# Side-chain swaps in a minibinder against a Telluria DUF4142 protein

The target was a DUF4142 domain-containing protein from the Telluria group.

Target sequence: MKMKFCGAVLALVTATASYAQSVNKGDQQILKELAQANMAEVAAGEIALQKSESADVKKFAQQMVDDHTKGLQAVQNVARAKNVTLPMEPDARHKQMAEHLNTLSGAAFDKAYLADAGVKDHKAAHAKVAEAQKKATDPDVKALAAELQPTIDKHLQTVQGLASGKQ

Starting binder: MTLKEKDQLAQRIVSRRVRILQKEAKRAAEAGDKKEAKRVNKEIIRLRYFKIYLTQVYFELSAAEKKAAA

Every structure and outcome described here comes from computational prediction, not from measurement.

## The middle of helix 2

The first mutant was Asn41His/Tyr49Leu, both in the binder's second helix. Asn41 had hydrogen-bonded to target Asn102, while Tyr49 lay against target Ala43, Pro90 and Lys95. Predicted affinity fell sharply relative to the starting design, which remained the baseline. The mutant could not be placed reliably on the target, so there were no new contacts to read. Losing the ring, the hydrogen bond or both could have been responsible.

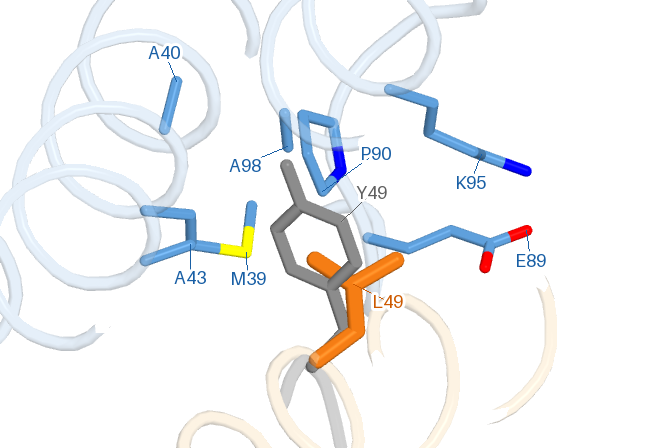
Tyr49Leu overlaid on the baseline pose, with the old side chain in gray, the new one in orange and target residues, including Ala43, Pro90 and Lys95, in blue. Throughout, dashed lines are the polar contacts of just the one model drawn; the discussion ignores those that don't recur across predictions.

Tyr49Ile changed only the ring that rested on target Ala43, Pro90 and Lys95. This swap was predicted to be very harmful, and no dependable binding geometry emerged. Isoleucine is hydrophobic but shorter than tyrosine and branched near the backbone, so in this sequence it may have covered the patch poorly.

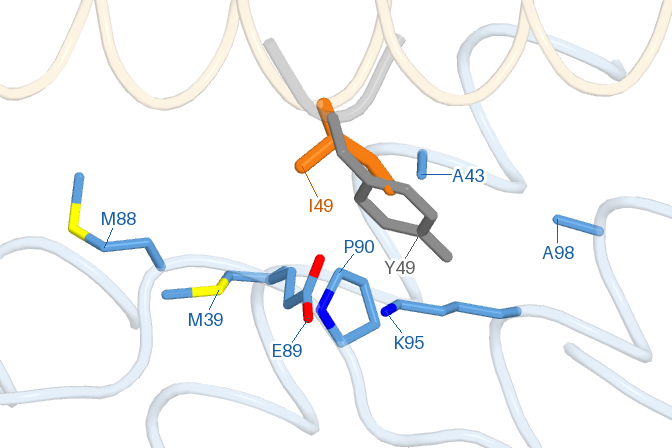
Tyr49Ile beside target Met39, Ala43, Pro90, Lys95 and Ala98.

Ile45Val/Phe59Gly shortened two helix 2 side chains. Ile45 had touched target Ala98, Glu99 and Asn102, and Phe59 had leaned on target Gln73. Predicted affinity was essentially unchanged, and the pair was not kept. Val45 still reached Ala98 and Glu99, Gly59 made no lasting contact, and binder Tyr49 picked up target Met39 and Ala40. Either the deleted atoms contributed little, or the extra packing around Tyr49 offset their loss.

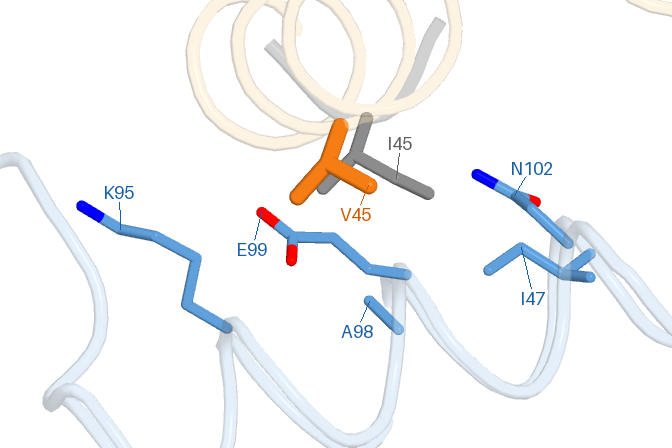
Ile45Val facing target Ala98, Glu99 and Asn102.

Tyr49Ala cut the side chain spanning target Ala43, Pro90 and Lys95 down to a methyl group. Predicted affinity fell steeply, leaving no trustworthy model of the complex. Alanine suits a helix well, so lost packing was a likelier explanation than a disturbed backbone.

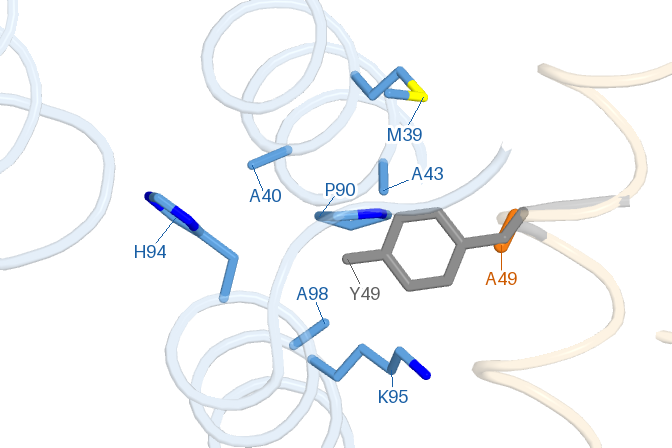
Tyr49Ala overlaid on the baseline pose, near target Ala43, Pro90 and Lys95.

Tyr49Phe removed just the hydroxyl from that residue, preserving the ring that met target Ala43, Pro90 and Lys95. Predicted affinity rose greatly, and this mutant became the baseline. Phe49 kept those partners and added target Met39, Ala40 and Ala98, while binder Asn41 gained a hydrogen bond to the backbone of target Glu99. Burying a hydroxyl without a partner is costly, so the bare ring probably settled more easily into this largely nonpolar pocket.

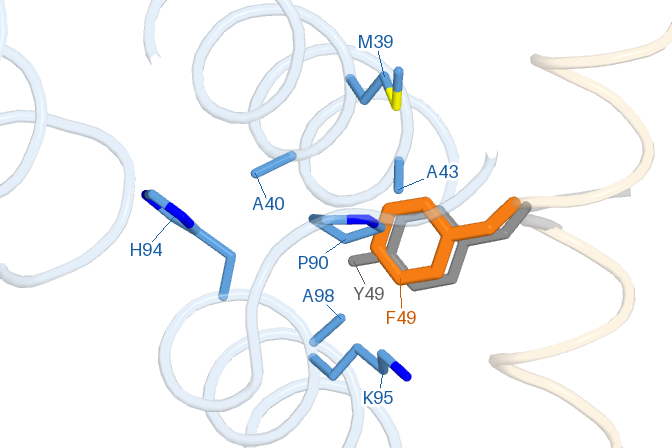
Tyr49Phe among target Met39, Ala40, Ala43, Pro90, Lys95 and Ala98.

## The edges near target Glu99, Met88 and Thr103

Next came Lys42His/Tyr53Val on helix 2. Lys42 had formed a salt bridge with target Glu99, and Tyr53 had rested on target Met88. The pair was predicted to be harmless but offered no gain, so the baseline stood. His42 touched Glu99 without the salt bridge, and Val53 still reached Met88. Binder Ala63 also met target Arg80, while Phe49 lost target Lys95. Neither the charge pair nor the large ring seemed essential, perhaps because water weakens surface salt bridges and valine supplied enough nonpolar contact.

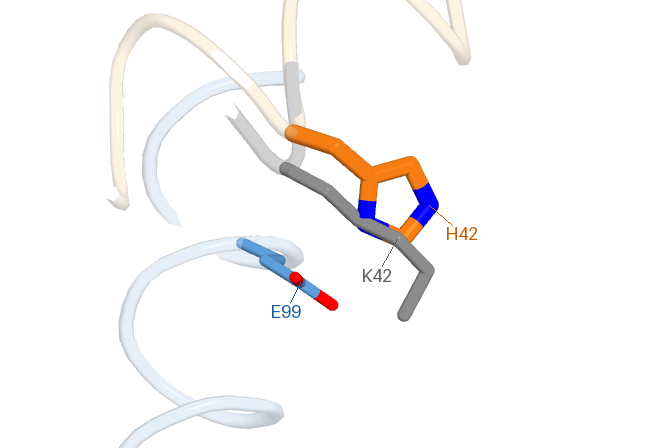
Lys42His next to target Glu99.

Ala25Tyr put a large aromatic residue on helix 1, where alanine had made no consistent contact with the target. The swap was predicted to be helpful and joined Phe49 in the baseline. Tyr25 itself only grazed target Asn102 and Thr103. Around it, binder Gln22 gained packing against target Gln50 and a hydrogen bond to Asn102, and binder Arg48 formed a salt bridge with target Glu46, although Phe49 lost target Lys95. The benefit may have been indirect, through a small change in how the helices sat.

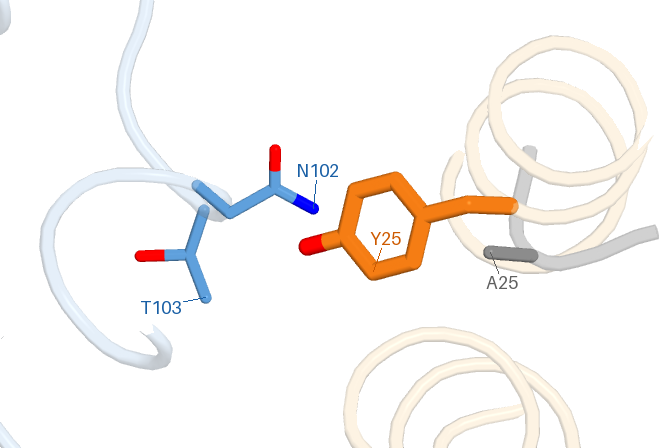
Ala25Tyr alongside target Asn102 and Thr103.

## The pocket between target Ala43 and Pro90

Phe49Ile replaced the ring that now contacted target Met39, Ala40, Ala43, Pro90 and Ala98. Predicted affinity held about level, and Phe49 stayed. Ile49 lay against target Glu89, Pro90 and Lys95 instead. This mutant differed from the much poorer Tyr49Ile mutant only by Tyr25, which suggested that support from helix 1 made the pocket less dependent on a ring. The contacts did not show how, but an amino acid's value evidently depended on the sequence around it.

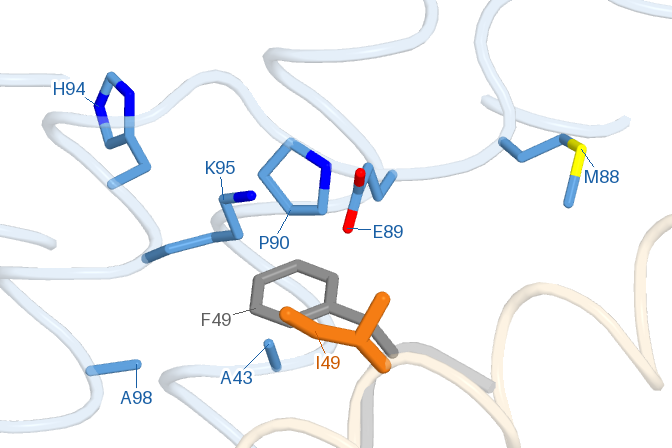
Phe49Ile with target Ala43, Glu89, Pro90, Lys95 and Ala98.

Phe49Met/Ile52Val changed the same pocket residue together with Ile52, which sat one turn along against target Met39, Val42 and Ala43. The combination was predicted to be harmless, though no better, and was not adopted. Met49 touched target Ala43, Pro90 and Lys95, and Val52 kept all of isoleucine's partners. Binder Gln22 let go of target Gln50, and Arg48 lost its salt bridge to target Glu46. Long, flexible methionine plausibly stood in for much of the ring's surface.

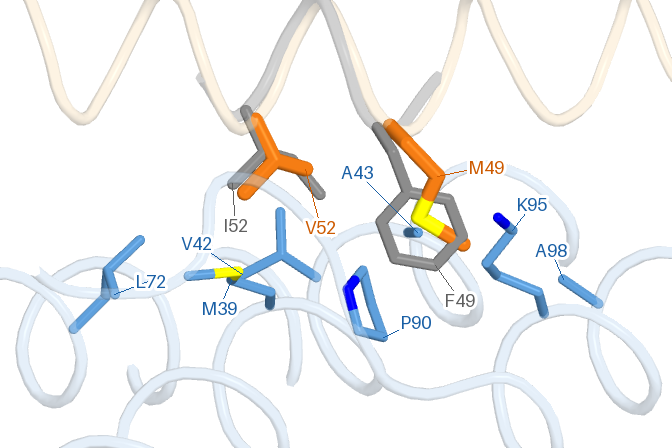
Phe49Met/Ile52Val against target Met39, Val42, Ala43, Pro90 and Lys95.

## The end of helix 2 and the pocket

Ala63Ser added a hydroxyl near the end of helix 2, where alanine had touched target Arg80. Predicted affinity hardly moved, and alanine was retained. Ser63 made only glancing contact with Arg80, binder Phe59 traded target Thr69 for Asn77, and binder Gln22 lost its packing against target Gln50. A small contact this far out probably carried little weight.

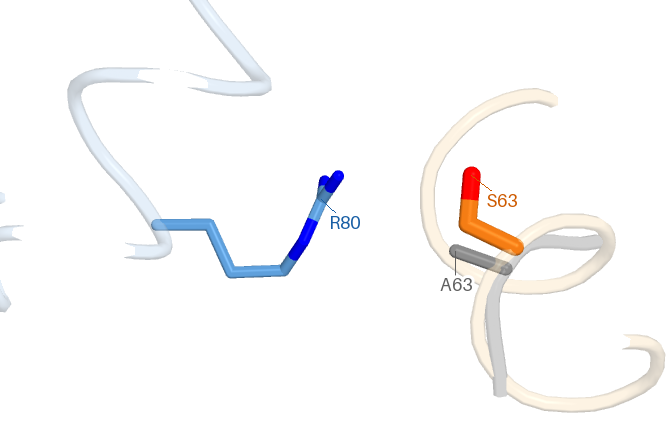
Ala63Ser beside target Arg80.

Phe49Val/Glu60Gln altered both the ring between target Ala43 and Pro90 and a glutamate that had a hydrogen bond to target Gln76 and a salt bridge to target Arg80. Together they were predicted to be severely harmful, and the binder found no reliable position. Valine may have been too small for a pocket that had accepted isoleucine on this baseline, though this mutant alone could not separate that from the lost charge.

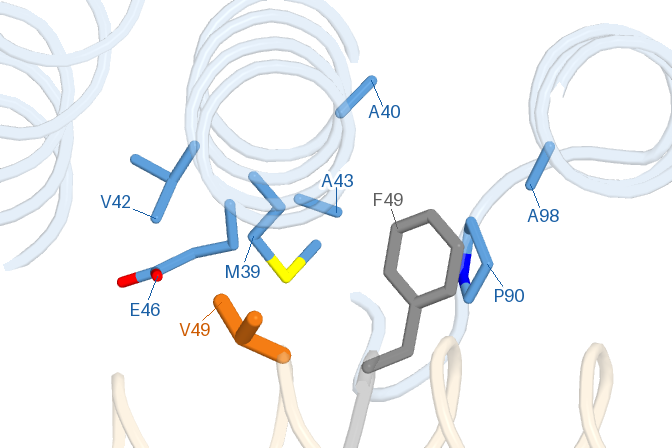
Phe49Val amid target Met39, Ala40, Ala43, Pro90 and Ala98.

Phe59Leu put a smaller hydrophobic side chain where the ring had stretched across target Thr69, Gln73 and Gln76. With no real change in predicted affinity, the baseline stood. Leu59 touched only Gln73. Binder Gln56 left Gln76 and hydrogen-bonded to the backbone of target Thr69 and Gln73, while binder Gln22 lost packing against target Gln50. As with the earlier glycine, the ring at position 59 appeared dispensable.

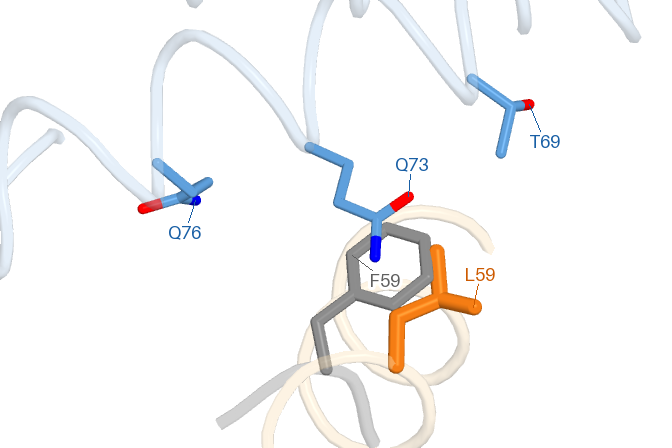
Phe59Leu opposite target Thr69, Gln73 and Gln76.

Glu60Gln, on its own, neutralized the side chain that engaged target Gln76 and Arg80. It was predicted to be harmless, without any benefit, and was not carried forward. Gln60 only brushed those residues, and binder Gln56 and Phe59 both lost contact with Gln76. This polar network apparently added little, which pointed to valine as the main problem in Phe49Val/Glu60Gln.

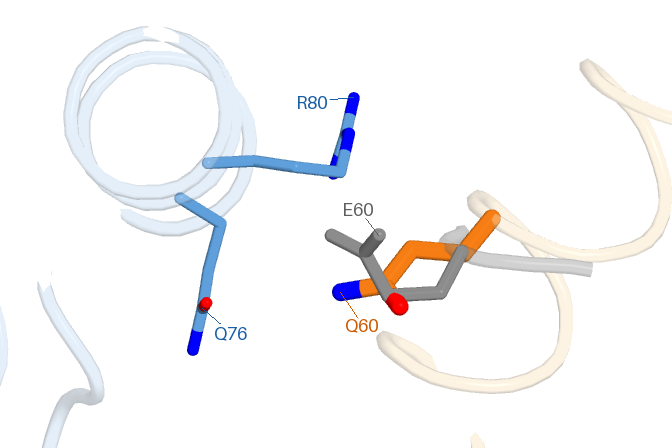
Glu60Gln near target Gln76 and Arg80.

## Along helix 2, from target Asn102 to Gln73

Ile44Met lengthened a helix 2 residue that had only skimmed target Asn102. Predicted affinity fell, so isoleucine stayed. Met44 made equally marginal contact, while binder Gln22 lost its packing against target Gln50 and its hydrogen bond to Asn102. Binder Phe59 also lost target Gln76, and Phe49 regained target Lys95. Direct contacts at position 44 did not explain the drop, but isoleucine may have helped hold the binder's helices in place.

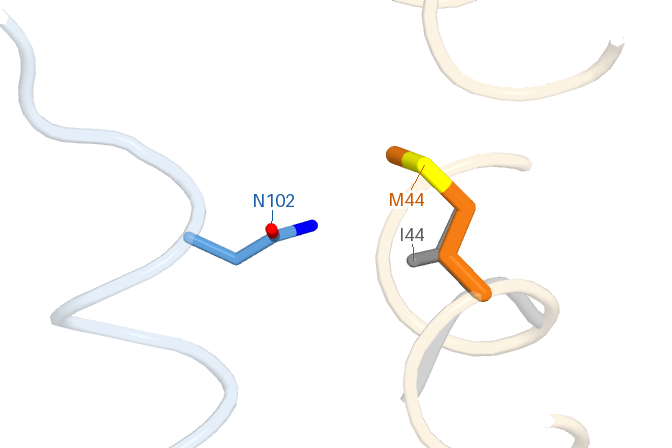
Ile44Met next to target Asn102.

Arg48Ile/Gln56Met made two polar helix 2 residues hydrophobic. Arg48 had lain along target Glu46 and Ile47, with a salt bridge to Glu46 and a hydrogen bond to target Gln50. Gln56 had touched target Leu72 and Gln76, with a backbone hydrogen bond to the latter. Predicted affinity rose, and both swaps entered the baseline.

Ile48 settled against target Ala43 and Ile47. Met56 preserved glutamine's contacts, including the backbone hydrogen bond, and also reached target Met39 and Met88. Binder Phe49 lost Met39, and Gln22 lost packing against target Gln50. Broader nonpolar burial probably outweighed arginine's polar bonds, but neither swap was tested alone, so the credit belonged to the pair.

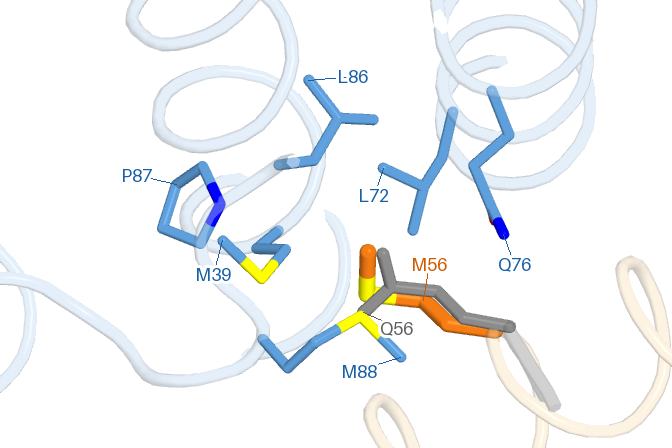
Gln56Met among target Met39, Leu72, Gln76 and Met88.

Phe59Asn/Ser62Glu changed the ring lying over target Thr69, Gln73 and Gln76, along with a serine one turn later that had no regular target partner. Predicted affinity stayed about where it was, and neither swap was kept. Asn59 touched Gln73 and Gln76 and hydrogen-bonded to the latter, Glu62 hydrogen-bonded to Gln73, and binder Met56 added target Leu86. The new hydrogen bonds may have done little more than replace bonds to water.

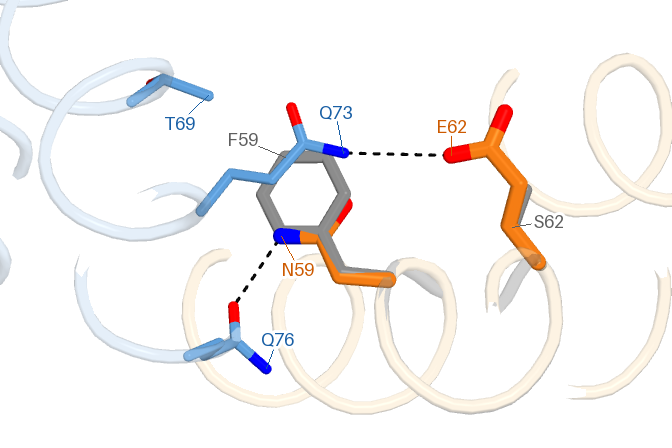
Phe59Asn/Ser62Glu facing target Thr69, Gln73 and Gln76.

## The whole interface

The best design carried Ala25Tyr/Arg48Ile/Tyr49Phe/Gln56Met. Its predicted affinity was far above that of the start, and its interface was modelled with confidence.

Final binder: MTLKEKDQLAQRIVSRRVRILQKEYKRAAEAGDKKEAKRVNKEIIRLIFFKIYLTMVYFELSAAEKKAAA

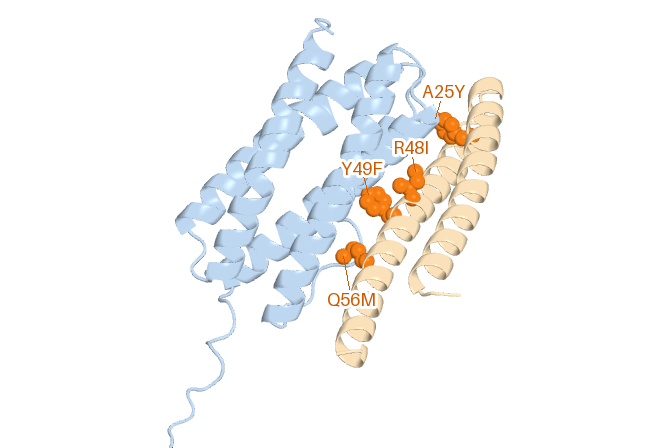
The final complex, with the target in pale blue, the binder in pale orange and the side chains from Ala25Tyr/Arg48Ile/Tyr49Phe/Gln56Met as orange spheres.

The predictions favored a hydrophobic stripe along binder helix 2. Position 49 was the most sensitive one tested, and phenylalanine suited its pocket by target Ala43, Pro90 and Ala98 far better than tyrosine. Isoleucine was tolerated there only with Tyr25 present, the same background in which methionine was accepted. Ile48 and Met56 were favored as a pair, extending the stripe over target Ile47, Met39, Leu72 and Met88. Branched nonpolar residues at binder positions 45 and 52 completed it, with valine tolerated at each in a double mutant.

Beside the stripe, the predictions favored tyrosine over alanine at binder position 25 and isoleucine over methionine at 44. Binder Gln22 and Asn41 supplied hydrogen bonds around target Gln50, Glu99 and Asn102, although their worth was never isolated. Binder positions 42, 53, 59, 60, 62 and 63 accepted different side chains with little net effect. The predictions argued against very small residues or a tyrosine hydroxyl at position 49, and against relying on peripheral salt bridges and hydrogen bonds in place of well-fitted nonpolar packing.